Designing a minibinder against PTS sugar transporter subunit IIB

The target is PTS sugar transporter subunit IIB from Lactobacillaceae, or a domain of it: MIKVLFVCSQGMSSAIAEKALVDEAKKESVELDANAVSTQLVEKALDTNQYQVLLVAPQIKHRYPIMKQYADAHNIPAVQIEPMAYSPLGGKKLLKEVHDALK

The starting binder has 94 residues: NSYKDEVKEVVDGSDNPKKIMKAFARFIAIVAKERDREFAEFVVDQLLKLAKRFPNVKEDFLDAAMIVYYYVKEHIGDPKLAEELKRKIEKVSQ

The predicted pose of the binder on its target:
Amino acid sequence: MIKVLFVCSQGMSSAIAEKALVDEAKKESVELDANAVSTQLVEKALDTNQYQVLLVAPQIKHRYPIMKQYADAHNIPAVQIEPMAYSPLGGKKLLKEVHDALK
Amino acid sequence: NSYKDEVKEVVDGSDNPKKIMKAFARFIAIVAKERDREFAEFVVDQLLKLAKRFPNVKEDFLDAAMIVYYYVKEHIGDPKLAEELKRKIEKVSQ
Repeated sequence: MIKVLFVCSQGMSSAIAEKALVDEAKKESVELDANAVSTQLVEKALDTNQYQVLLVAPQIKHRYPIMKQYADAHNIPAVQIEPMAYSPLGGKKLLKEVHDALK
Repeated sequence: NSYKDEVKEVVDGSDNPKKIMKAFARFIAIVAKERDREFAEFVVDQLLKLAKRFPNVKEDFLDAAMIVYYYVKEHIGDPKLAEELKRKIEKVSQ
């Protein structure tokens, strides 16, 4: 089971990318679980649950350095999601980014 | 159009913005699958109304509207509609 955590402004708009990623994982028979939090709650979420990848929404690219610091403190990769992958059609690209981050 | 009716049922049938946003993930996927310019505009209009209705999570509804805008601009390739959507989004974000 791959557990990914999306971080976006208020923890809601990532639902679009979450659905695309989860649907693609199901098609490829990859066991994946996705959750989302706001930028203010990401450190607590990483402290209280085990995640394997932190996925950073393109709308908060300016916060990526601090998001990476949180991920590094928990020994997991952080991925700056490209705008083209953060879409209803981005599931394959997102899943590839997750796999590449976990290599 | 049955998709517009489904959107209205979701919008009118819930006061939970998180549940509404999850439903809109499906509607936005339908926009992309069908390449339907009219439905794209309708979905953006509804997202902008939701941004006004839920000011404490306004930015998330605006972000979702921007995703539709980028799709119209880059994948449908309709610059006139894309500019109209962008102007609507910017007006609400102010």

The site on the target comprises a loop carrying S9, Q10 and M12, a helical stretch with S13, A15, I16, K19 and D23, the loop residue Q59, and a largely nonpolar patch of P83, M84, Y86, S87, P88 and L89. All structures and binding outcomes here are computed predictions, not measurements. Each design is made from the best one so far, the parent. Initially that is the starting binder, which cannot be placed on the target with confidence.

The first design is I67->W in binder helix 4, where the isoleucine has no reliable contacts to go by. The mutation is expected to hurt. The binding mode stays uncertain, so we cannot tell whether the bulk of tryptophan is to blame.

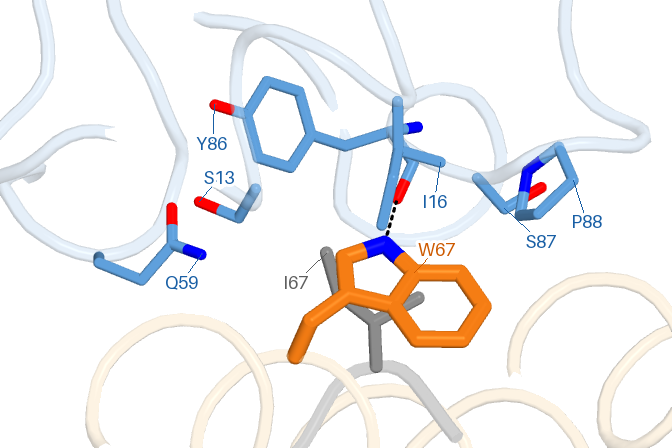
I67->W near target S13, I16, Y86 and P88, with the old side chain gray, the new one orange and target residues blue. These views use one predicted model apiece and draw its polar contacts as dashes; some don't hold up in repeat predictions, and the text doesn't count them.

N56->S changes a binder loop residue with no known partner. It is predicted to be neutral and is not kept. The serine only grazes target Q10, probably too little to matter.

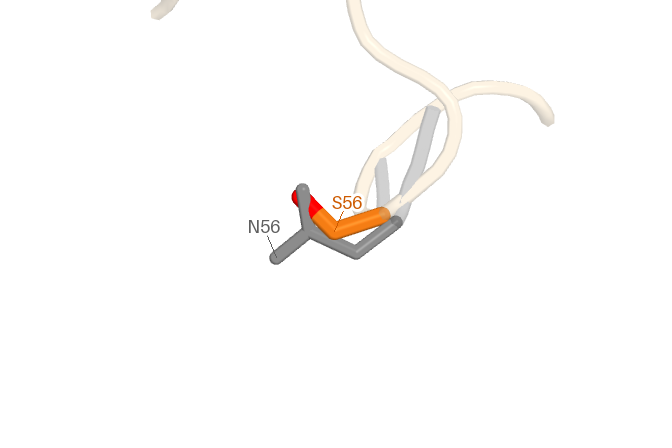
N56->S, with no target residue near enough to draw.

A32->M/D63->N enlarges a side chain in helix 2 and removes a charge from helix 4, at positions whose contacts are undefined. This design is expected to be a weaker binder. It has no dependable placement to tell us why.

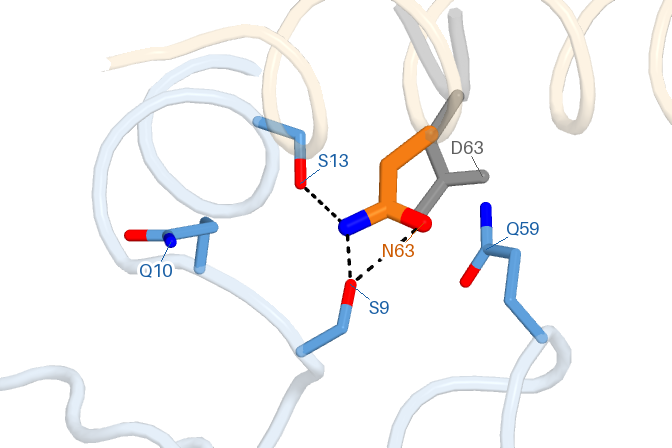
D63->N with target S9, Q10, S13 and Q59.

M21->E/I28->V alters two hydrophobic residues of helix 2, again without assigned partners. The pair is predicted to be deleterious. Losing nonpolar surface could be the cost, but the complex is too uncertain to show it.

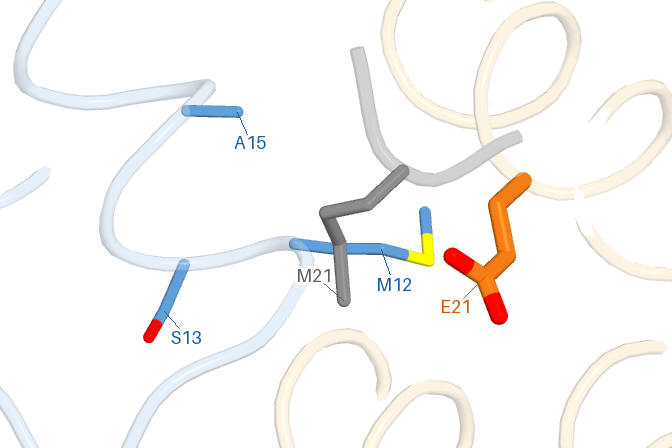
M21->E with target M12, S13 and A15.

Next is V57->L/H75->R, in a binder loop and helix 4, where the original contacts are equally unknown. These mutations are expected to hurt, and no clear interface emerges to explain it.

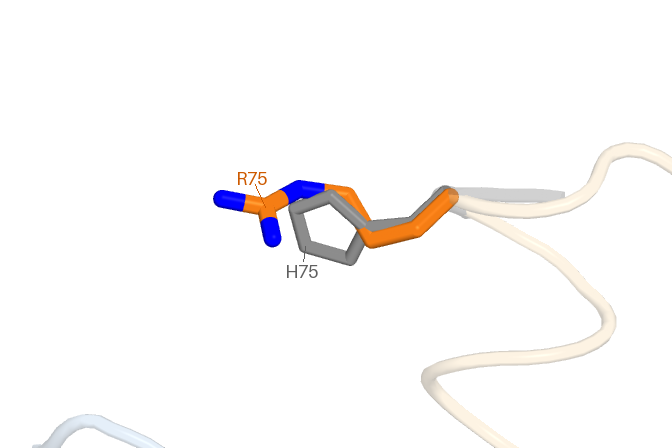
H75->R, with the parent laid onto the new pose and no target residue in range.

A29->F/F61->Y adds a ring to helix 2 and a hydroxyl to helix 4, neither at an established contact. The change is predicted to be neutral. The binder's orientation remains unresolved, and the parent stays.

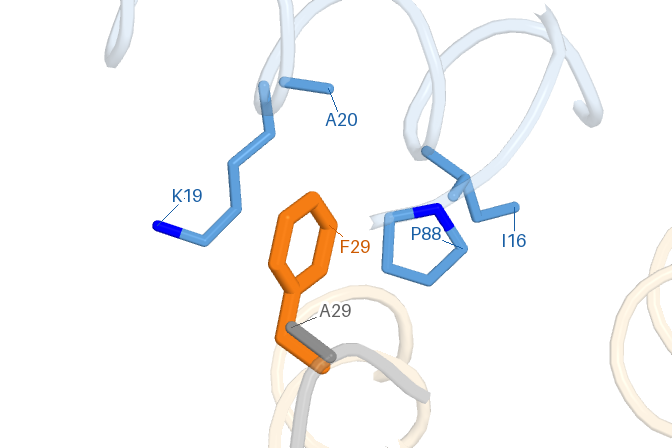
A29->F with target I16, K19, A20 and P88.

R26->W/D60->Q replaces charged residues of undetermined role in helices 2 and 4. The result is expected to be a weaker binder, again with no trustworthy geometry to interpret.

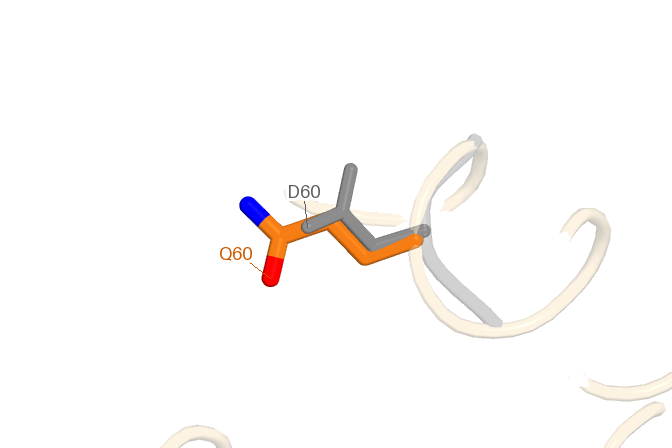
D60->Q, with the parent laid onto the new pose and no target residue close enough to show.

Y71->I exchanges a helix 4 tyrosine, also without defined contacts, for a smaller aliphatic residue. This is predicted to be beneficial, and the design becomes the parent. The binder now has a credible placement, with helices 2 and 4 against the site. Since I71 only brushes target M84 and P88, the gain may come from removing a ring that kept the helices from settling.

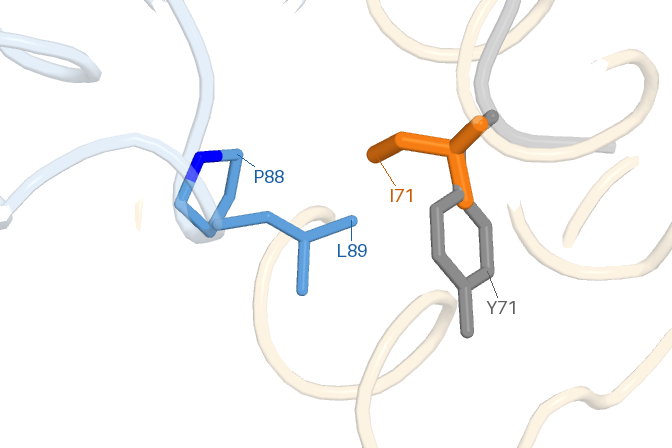
Y71->I with target P88 and L89.

D60->P/Y70->M changes helix 4 in two places. In the parent, D60 hydrogen-bonds to the target backbone from Q10 through S13, and Y70 rests on target P83. The pair is predicted to be neutral and is set aside. P60 lies against target Q10 and M12 without those bonds, M70 skims target M84, and binder D63 loses its hydrogen bonds to target S9 and Q59. New packing of binder A25 on target A15 and binder I71 on target P88 may offset the losses.

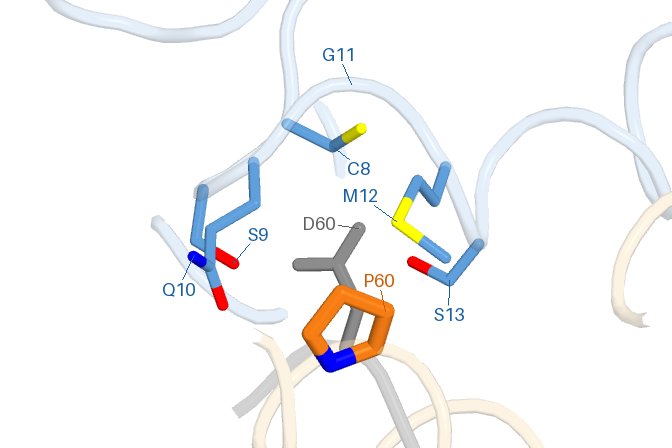
D60->P with target residues C8 through S13.

A29->E puts a charge in helix 2, where the alanine touches target P88. It is expected to help and is carried forward. Glutamate keeps that contact and forms a salt bridge with target K19, which seems to outweigh the nearby like charge of target D23 and the loss of binder D63's backbone hydrogen bond to target Q59.

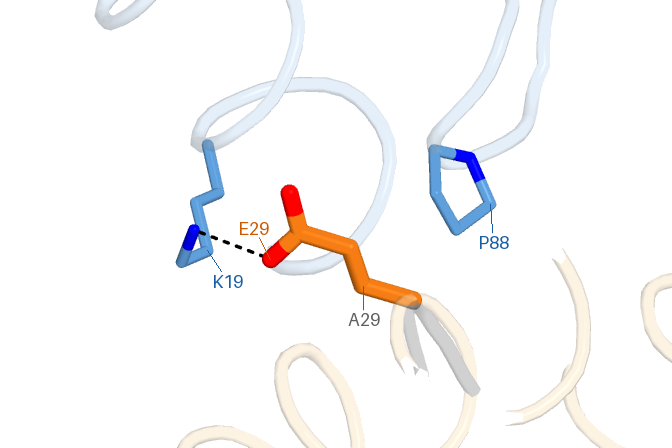
A29->E with target K19 and P88.

A32->V/H75->Y changes two residues that both lean on target L89. This design is expected to be a stronger binder and takes over as parent. V32 spans target P88 and L89, Y75 stays on L89, and binder E29 now also packs against target K19. Fuller coverage of the nonpolar patch is a likely reason, though the two contributions cannot be separated.

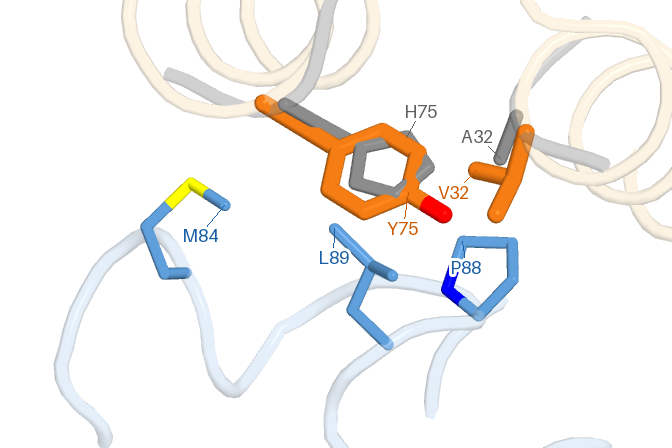
A32->V/H75->Y with target M84, P88 and L89.

E29->R/Y75->H reverses the charge paired with target K19 and restores histidine where tyrosine meets target L89. The combination is predicted to be strongly deleterious. R29 still touches target K19 and P88, and H75 still touches L89, but the salt bridge is gone. A positive charge beside lysine is the obvious suspect, although the smaller ring at 75 may contribute.

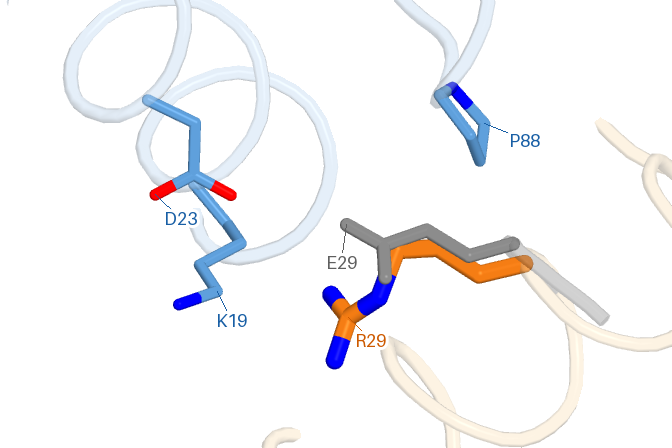
E29->R with target K19, D23 and P88.

In I28->H/D60->G, the outgoing isoleucine sits against target I16 and P88, and the aspartate holds the target backbone from Q10 through S13. Together the mutations are expected to help, and both are kept. H28 has the same partners as before, while G60 gives up the hydrogen bonds and hardly meets the target. Elsewhere, binder A25 reaches target A15 and binder D63 regains its backbone bond to target Q59, while some packing on target M12 and S13 is lost. The helices may seat better, but the contacts do not clearly explain the gain.

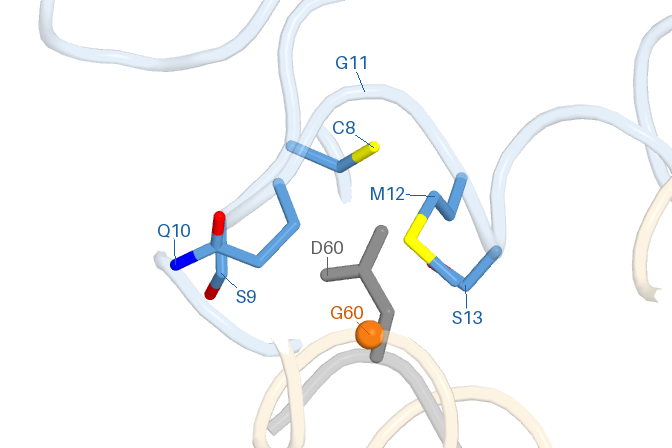
D60->G with target residues C8 through S13.

A25->V/M66->D replaces an alanine lying on target A15 and I16 and a methionine just within reach of target Q59. The pair is predicted to be beneficial and joins the parent. V25 extends its packing to target K19, and D66 hydrogen-bonds to target Q59, which loses its bond to the backbone of binder D63. Better filling against the target helix, a polar partner for the glutamine, or both could account for this.

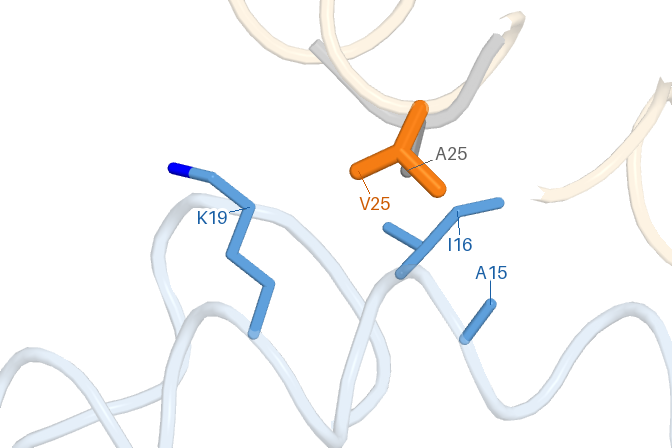
A25->V with target A15, I16 and K19.

E29->A/A64->R removes the salt bridge to target K19 and puts arginine where alanine lightly touches target S13 and I16. A far weaker binder is expected. The design no longer has a reliable placement. The missing charge pair could be responsible, as could a long, charged side chain crowding the interface at 64.

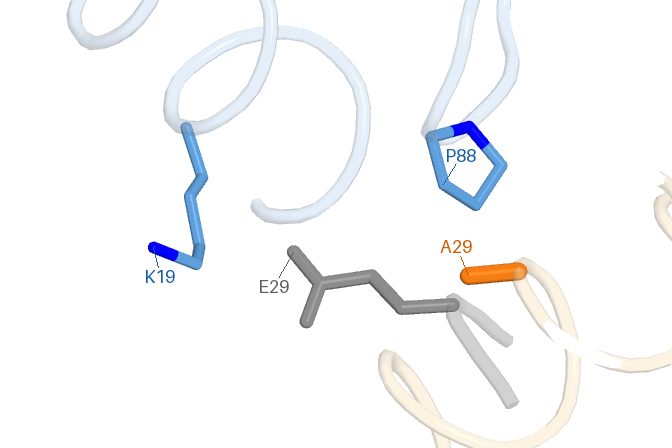
E29->A with target K19 and P88.

V25->Y/E29->D enlarges the residue covering target A15, I16 and K19 and shortens the acid paired with K19. This is expected to hurt. Y25 trades target A15 for P88, and D29 touches only P88. Aspartate is probably too short for the salt bridge, and the tyrosine may also displace helix 2, since binder M21 moves from target I16 to S13.

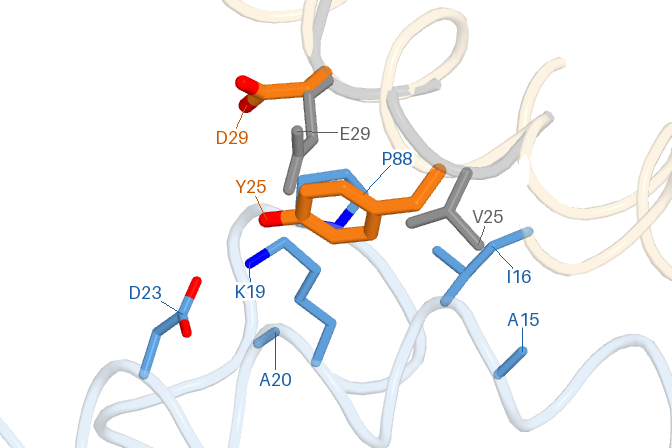
V25->Y/E29->D with target A15, I16, K19, D23 and P88.

G60->V adds a side chain where glycine just grazes target Q10, M12 and S13. The mutation is predicted to be strongly deleterious, and the binding mode becomes uncertain. Aspartate and proline were both accommodated here in earlier designs, so size alone is an unlikely explanation. Valine's branched shape may fit poorly against the target loop, or the intervening mutations may have left less room.

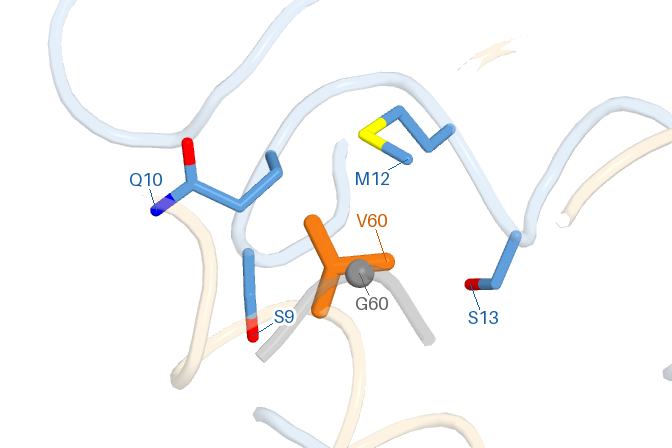
G60->V laid onto the parent's pose, with target S9, Q10, M12 and S13.

K18->R keeps the charge of a helix 2 lysine that lies along target M12. It is predicted to be neutral, so lysine stays. Arginine retains the packing and adds a hydrogen bond to the backbone of target Q10, which perhaps does little more than replace one to water.

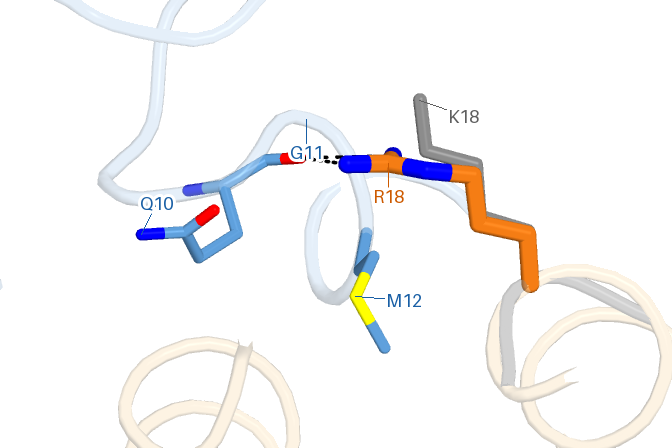
K18->R with target Q10, G11 and M12.

The best design overall carries A25->V/I28->H/A29->E/A32->V/D60->G/M66->D/Y71->I/H75->Y. It has a confidently modelled interface and is expected to be a far stronger binder than the start.

Its sequence is: NSYKDEVKEVVDGSDNPKKIMKAFVRFHEIVVKERDREFAEFVVDQLLKLAKRFPNVKEGFLDAADIVYYIVKEYIGDPKLAEELKRKIEKVSQ

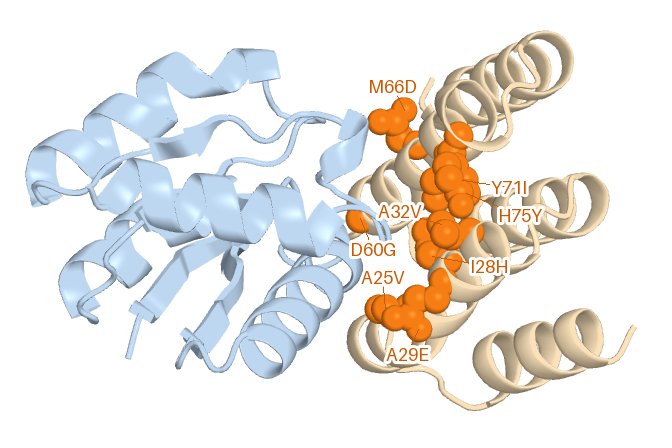
The final complex, with the target pale blue, the binder pale orange and side chains that differ from the start as orange spheres.

For this target, the predictions favor a pair of helices with a mostly nonpolar face and a few well-placed acids. Binder K18, M21, V57 and F61 gather around target M12, while binder M21, V25, H28 and I67 cover target I16. Target P88 and L89 suit compact packing from binder H28 and V32, with the ring of Y75 alongside. Binder Y70 and E74 extend the interface to target P83 and M84, and isoleucine is preferred to tyrosine at binder position 71.

Among the polar contacts, the best supported is a glutamate at binder position 29, long enough to pair with target K19. Binder aspartates at 63 and 66 supply hydrogen bonds to target S9 and Q59. Glycine serves at 60, though like V25, H28, V32, D66 and Y75 it was favored only as part of a pair. The predictions argue most directly against valine at binder position 60 and, in the starting background, tryptophan at 67. With less certainty, because the mutations came in pairs, they also disfavor removing, shortening or reversing the acid at 29, and placing bulky side chains at 25 or 64.